A tyrosine on an exposed helix of RelE, an addiction module toxin from Bacteroidales, sat at the heart of the site, with a valine and an alanine beside it and charged side chains around the rim.

Target sequence: MPTFVLENIEGVNGKQQFDKLIVDGDCPFDRFEEEIETCYKSELVGIYAVMNEVASLKSVPFAKFHFYDNAKGGYREFEFKSKHLRVYGIEQPGGKIVITGGTKANQKKDESYFRRLKDEYIRSKEQQEK

Starting minibinder, 83 residues: NIEELREYTKRQLAKYGKDYDQLEREYVRDTREHLRSLGIDLTHEELRAMAVLALAAALKTFLAAMRRIRERAYERNGGTPPR

Modelled complex:
């Protein structure tokens, strides 16, 4: 079972804590940020703007951020969206965890990877709580 | 001073090839539409001020991310991260 650690996302400020998931010492969201094509890296500016608004508990358009309705175990799934980028995570008591990101063009594969990491994290949390 | 913050943010985003004016227009348009769906109708000046603050905060987050990317690249090459 992987070792999971949460790390605060530097620069995201508000009433809700925003963390990113570290998996065996590697952060999938950091890798996503590094691997985005240069022409799309600036779309992260828009995504971070929405993150800051969500962290401040502001209402934002569904097209930019929304929850999925199919949460299990009390962890609602969410996504942030830009024209070409998607950022995935889960909500838990006290804040939000960004797990990974991807592109609109590769959405099905990126969502599958996100959900696998999410399931592994939740399983790890459930074992620790026992 | 909001105009100073705006000019700073615009200059910084330009270093990364981003058109601040386009981002501001998009923010104003999207926010106006969203707030109107909630029954809130702000002036252009109010929406613009909101955009300046939101984009400045986003820039701070973005610069932190770019610094981390540079630090990781430098560490892979066995060196000390550049500033």
């Amino acid at each position: 079972m992987p070792t999971f650690v949460l790390e605060n996302i530097e620069g995201v400020n508000g009433k809700q804590q925003f963390d990113k998931l570290i998996v065996d010492g590697d952060c999938p969201f950091d890798r996503f940020e590094e691997e985005i094509e240069t022409c799309y890296k600036s779309e992260l500016v828009g995504i971070y703007a929405v993150m800051n608004e969500v962290a401040s508990l502001k209402s934002v358009p569904f097209a930019k951020f929304h929850f999925y309705d199919n949460a299990k175990g009390g962890y609602r799934e969410f996504e942030f969206k830009s024209k070409h980028l998607r950022v995935y995570g889960i909500e838990q008591p006290g804040g939000k965890i960004v797990i990974t990101g991807g592109t609109k063009a590769n959405q099905k594969k990126d969502e599958s990877y996100f959900r696998r990491l999410k399931d592994e994290y939740i399983r790890s949390k459930e074992q620790q709580e026992k | 001073n909001i105009e100073e913050l705006r000019e700073y943010t615009k200059r910084q985003l330009a270093k990364y090839g981003k058109d601040y004016d386009q981002l501001e227009r998009e923010y104003v348009r999207d926010t106006r539409e969203h707030l109107r769906s909630l029954g809130i109708d702000l002036t252009h000046e109010e929406l613009r001020a909101m955009a300046v603050l939101a984009l400045a905060a986003a820039l701070k987050t973005f610069l932190a991310a770019m610094r981390r990317i540079r630090e990781r690249a430098y560490e892979r090459n066995g060196g000390t991260p550049p500033r």

Every verdict on binding here came from evaluating the interface of a predicted structure, so neither the structures nor the outcomes were measured.

At the start, the binder's third helix covered that tyrosine, Tyr48, with Ala58, Thr61, Phe62 and Ala65, while arginines farther along met the target's Glu10, Asp30, Glu33 and Glu34. From the second helix, His34 reached the target loop running from Ser59 to Pro61.

## Design 1: E46Q and A73R

Two changes in the third helix, E46Q and A73R, together ranked far better than the start. Binder position 46 had no lasting contact with the target as either glutamate or glutamine. Ala73 had none either, but Arg73 formed a salt bridge with target Glu34, and binder Leu23 settled against target Val45. Both changes made the binder more positive, which plausibly suited this acidic surface, though their contributions could not be separated. This became the working design.

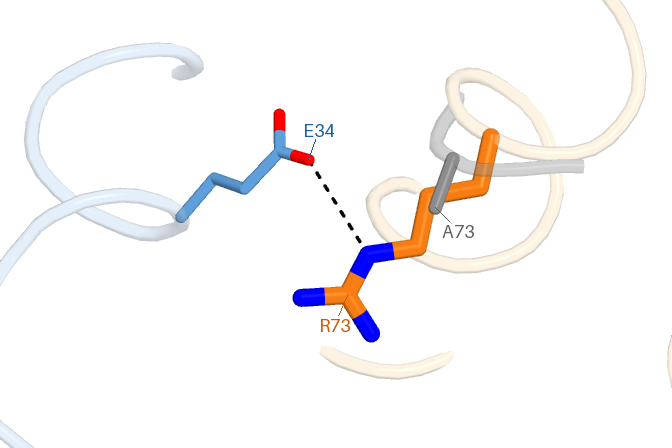
A73R beside target Glu34, with the old side chain in gray, the new one in orange and the target in blue. Throughout, dashed lines are the polar contacts of just the one model drawn; a bond that most other predictions lack is treated as absent in the text.

## Design 2: F62M

With F62M, computed binding went up, and the change was kept. Phe62 in the third helix had rested on target Val45 and Tyr48, whereas methionine touched only Tyr48 in this model. Binder Lys18 gained contact with Val45, and Ala65 left Tyr48. Binder Arg68 lost its bridge to Asp30, while Arg72 traded Glu34 for Glu7, near the like charge of target Lys20. A flexible side chain may have fitted more easily than a rigid ring, but these mixed shifts gave no clear explanation.

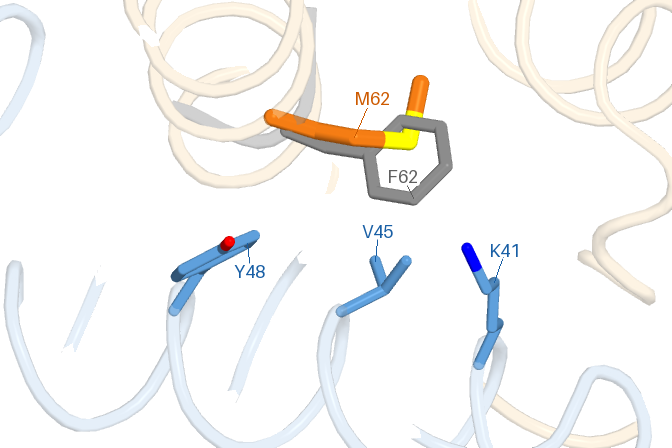
F62M with target Lys41, Val45 and Tyr48.

## Design 3: H34Y

H34Y, in the second helix, ranked far worse than the working design. His34 had hydrogen-bonded to target Ser59 and lain against Val60 and Pro61. The variant could not be placed reliably on the target, so there were no new contacts to explain the drop. Histidine stayed.

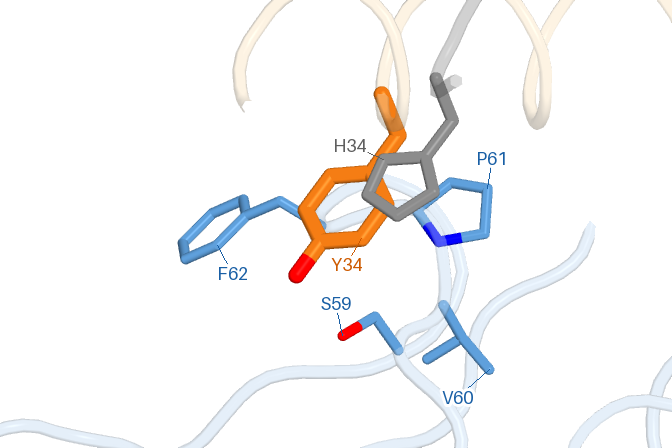
H34Y with the target's Ser59, Val60, Pro61 and Phe62.

## Design 4: R68G

R68G made the design far less likely to bind, by the model, and was dropped. In this comparison binder Arg68 had paired with target Glu7, while the glycine variant gave no trustworthy complex. Glycine removes both the charge and the side chain, and tends to loosen a helix, so any of these could have unseated the third helix.

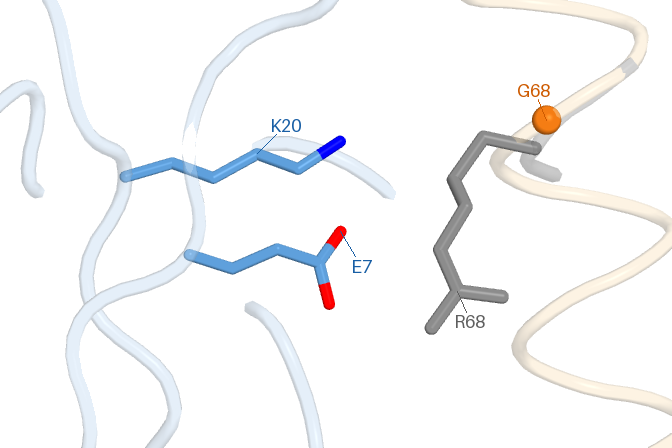
R68G laid onto the earlier design's pose, near target Glu7 and Lys20.

## Design 5: K18V

K18V, in the loop between the first two helices, was predicted to stabilize the complex and entered the working design. Valine touched the same target residues as lysine had: Lys41, Ser42 and Val45. A compact nonpolar group probably suited Val45 and avoided putting a positive charge beside Lys41. Elsewhere, binder Thr61 gained packing against target Gly11, Arg68 regained Asp30 while approaching Lys20, and Arg72 withdrew from Glu7 and Lys20.

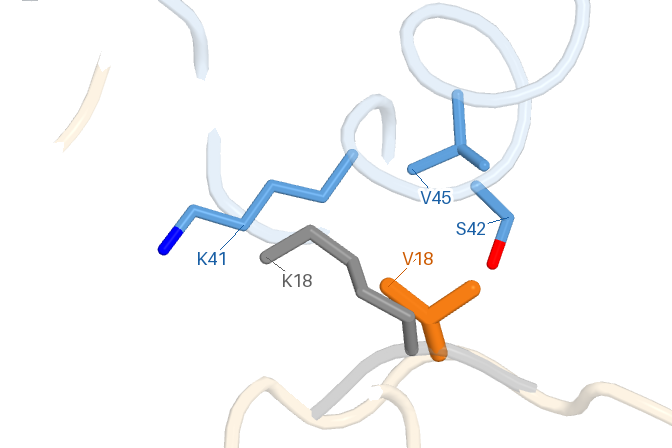
K18V with target Lys41, Ser42 and Val45.

## Design 6: H34F

Computed binding held about level with H34F. Phenylalanine gave up histidine's hydrogen bond to target Ser59 but lay against Ser59, Val60 and Pro61, suggesting that covering this loop could stand in for the polar contact. The working design kept His34.

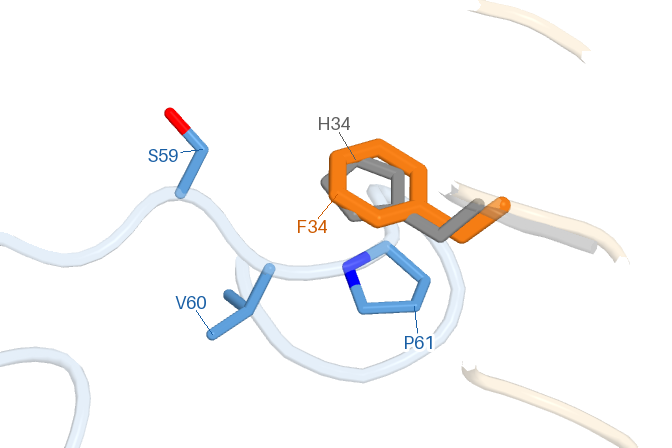
H34F with target Ser59, Val60 and Pro61.

## Design 7: H34Y and M62L

The pair H34Y and M62L ranked about the same as the working design and was not adopted. Binder Tyr34 preserved the hydrogen bond to Ser59 and covered the target loop. Leu62 retained the contacts methionine now made with target Val45 and Tyr48, and added Lys41. Tyrosine was thus tolerated here, unlike in design 3, although the pairing left each change's own effect uncertain.

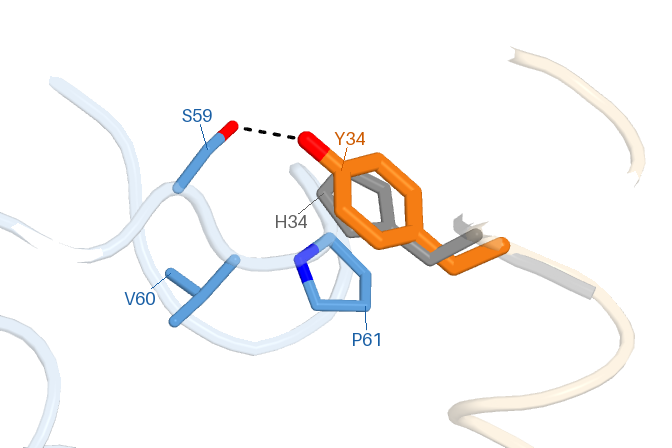
H34Y beside target Ser59, Val60 and Pro61.

## Design 8: A58Y and T61N

Combining A58Y with T61N sent computed binding sharply down, and neither was kept. Both positions lay in the middle of the third helix. Ala58 had nestled against target Val45, Tyr48 and Ala49. Thr61 had hydrogen-bonded to Asn52 and the Gly11 backbone while touching Gly11, Val12 and Tyr48. No dependable pose emerged for the variant. Crowding by a tyrosine in a space occupied by a methyl group seemed plausible, but this design alone could not assign the blame.

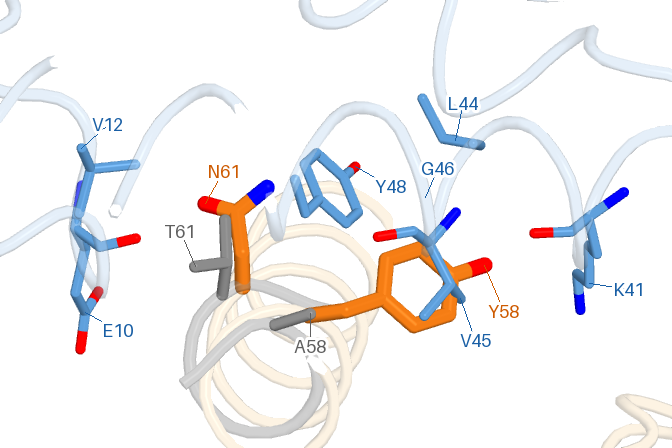
A58Y and T61N laid onto the earlier design's pose, with target residues including Val12, Val45 and Tyr48.

## Design 9: Y16E and A64N

Y16E and A64N left the ranking essentially where it was. In the first helix, Tyr16 had only grazed target Lys41, and glutamate made a salt bridge to it. In the third, Asn64 leaned on target Glu10 as alanine had, and Lys60 picked up Gly11. An exposed ion pair often barely repays the cost of shedding water, which may have applied here. Neither change went forward.

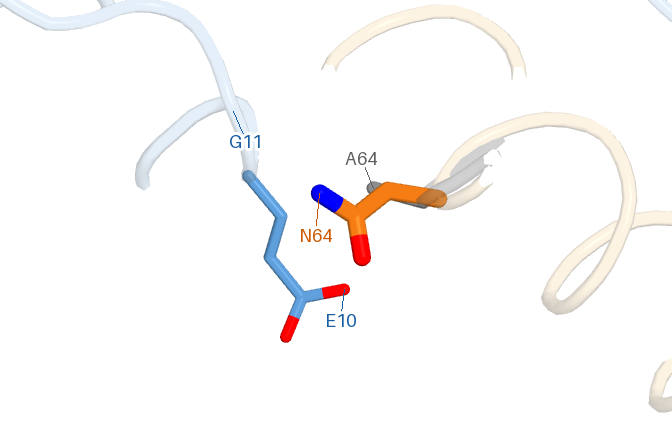
A64N with target Glu10 and Gly11.

## Design 10: R68K

After R68K, the design was about as likely to bind as before, by the model. Arginine had bridged to target Asp30, close to Lys20, and lysine paired with Glu7 instead. Binder Thr61 lost its packing against Gly11, as did Ile69 against Glu33. Set beside the glycine result, this suggested that a long, positive, helix-friendly residue mattered more than its exact partner. Arg68 remained.

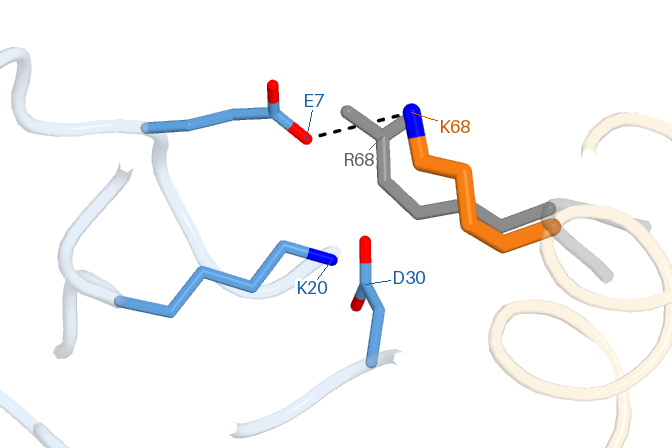
R68K with target Glu7, Lys20 and Asp30.

## Design 11: T61N

On its own, T61N made little difference to computed binding and was set aside. Asparagine kept threonine's hydrogen bonds to target Gly11 and Asn52, added one to the Glu10 backbone, and still touched Tyr48, though no longer Val12. Binder Tyr16 gained Lys41 and Arg68 bridged to Glu10, while Val18 lost Val45. This tolerance pointed to A58Y as the likely source of the drop in design 8.

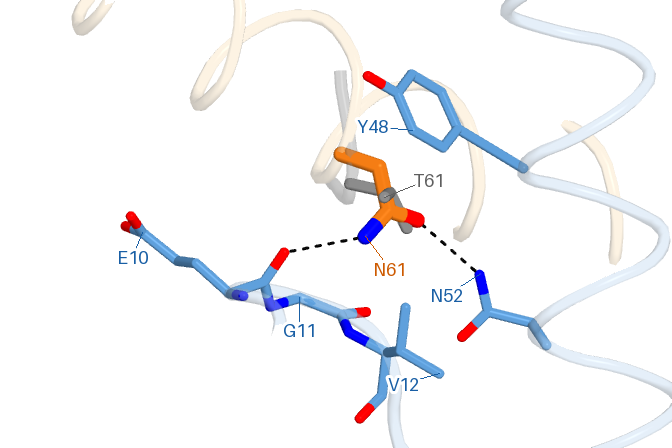
T61N with target Glu10, Gly11, Val12, Tyr48 and Asn52.

## Design 12: R73K

R73K ranked roughly level with the working design, which kept its arginine. Lysine still lay against target Glu34 but made no salt bridge. That particular bridge therefore seemed dispensable, perhaps because the positive charge remained and binder Arg76 could also serve Glu34.

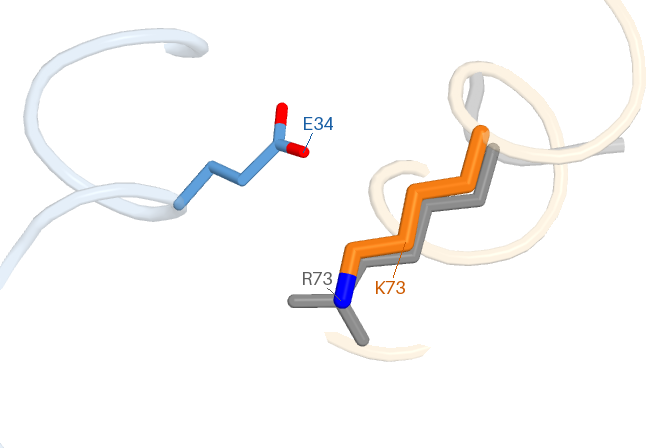
R73K beside target Glu34.

## Design 13: A58L and I69K

Together, A58L and I69K were predicted to destabilize the complex severely, and both were discarded. Binder Ala58 had fitted against Val45, Tyr48 and Ala49, and Ile69 had lain across target Glu33 and Glu34. The variant found no convincing placement. A second large loss on enlarging position 58 suggested a tight space there, although removing the nonpolar isoleucine could also have contributed.

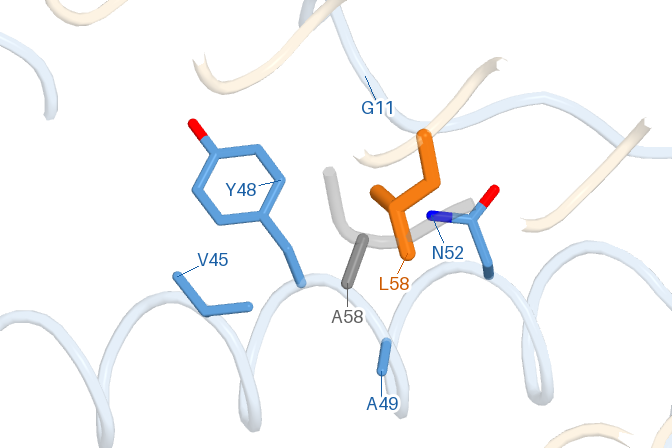
A58L with target Gly11, Val45, Tyr48, Ala49 and Asn52.

## Design 14: H34M

H34M scarcely moved computed binding and was not retained. Like phenylalanine, methionine lost the hydrogen bond to target Ser59 while covering Ser59, Val60 and Pro61. Apparently this loop did not require an aromatic partner either.

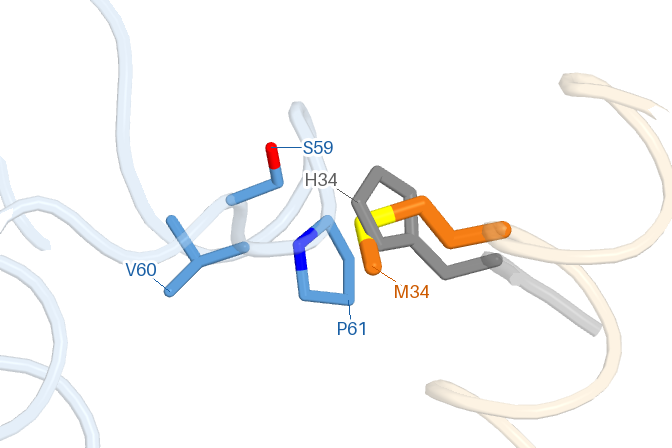
H34M with target Ser59, Val60 and Pro61.

## Design 15: G17N and R76Q

With G17N and R76Q, the ranking stayed about the same. Binder loop position 17 only brushed target Ser42 before and after. Gln76, late in the third helix, lost arginine's bridge to Glu34 and found no regular partner. Arg72 and Arg73 may have supplied enough charge there. The working design was unchanged.

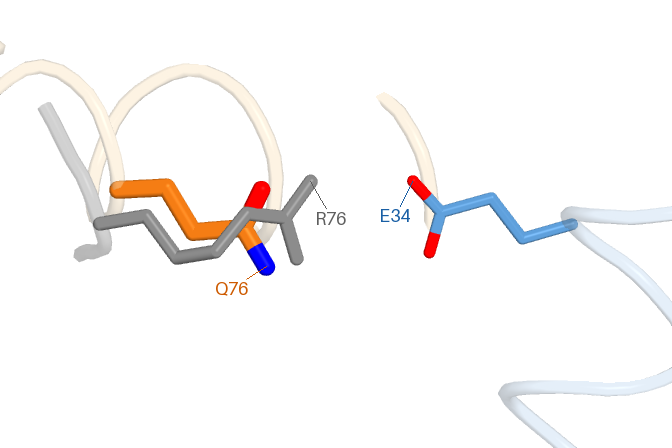
R76Q near target Glu34.

## Design 16: H34Y

H34Y, made alone in the current working design, was predicted neither to stabilize nor to destabilize the complex appreciably, so His34 stayed. Tyrosine kept the hydrogen bond to target Ser59 and rested on Ser59, Val60 and Pro61. This sequence differed from design 3 only by K18V. The earlier drop may have reflected that background or variability in the prediction, and the contacts did not settle which.

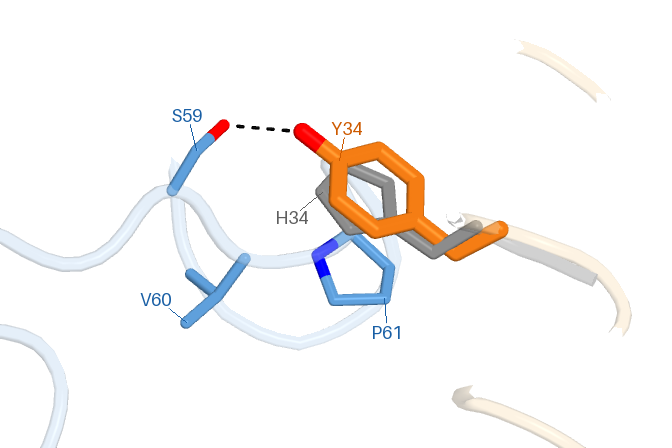
H34Y against target Ser59, Val60 and Pro61.

## The overall result and the target's preferences

Design 5 was the best overall. It carried K18V, E46Q, F62M and A73R, ranked far better than the start, and had a confidently predicted interface.

Final sequence: NIEELREYTKRQLAKYGVDYDQLEREYVRDTREHLRSLGIDLTHEQLRAMAVLALAAALKTMLAAMRRIRERRYERNGGTPPR

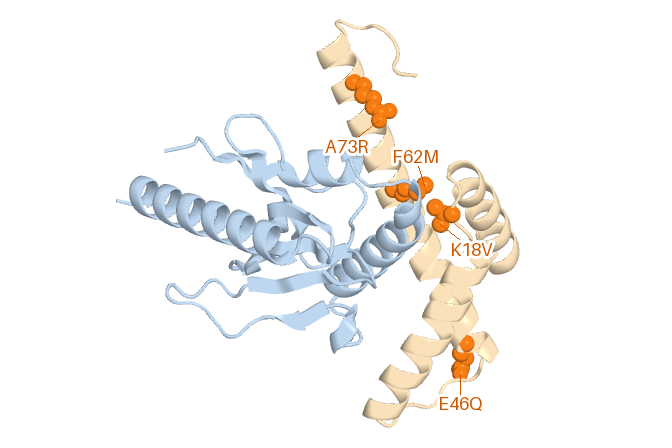
The whole final complex, with the target in pale blue, the binder in pale orange and the side chains that differ from the start as orange spheres.

The predictions favored a close nonpolar fit over target Val45 and Tyr48. On the binder, that meant a small alanine at 58, methionine over phenylalanine at 62, with leucine apparently tolerated, and valine over lysine at 18, supported by Leu13 and Leu23. Position 61 accepted threonine or asparagine, both hydrogen-bonding to target Gly11 and Asn52.

Around this core, the models favored positive charge along the third helix facing the target's acidic residues, with arginine or lysine at 68 and 73, while the bridge from 76 appeared expendable. On the second helix, Tyr27 and Asp30 met target Glu53 and Lys64 but were never varied. In the final background, histidine, phenylalanine, methionine and tyrosine at binder position 34 all covered the Ser59 loop about equally well. The predictions argued most clearly against glycine at 68 and, on the evidence of paired changes, against bulk at 58.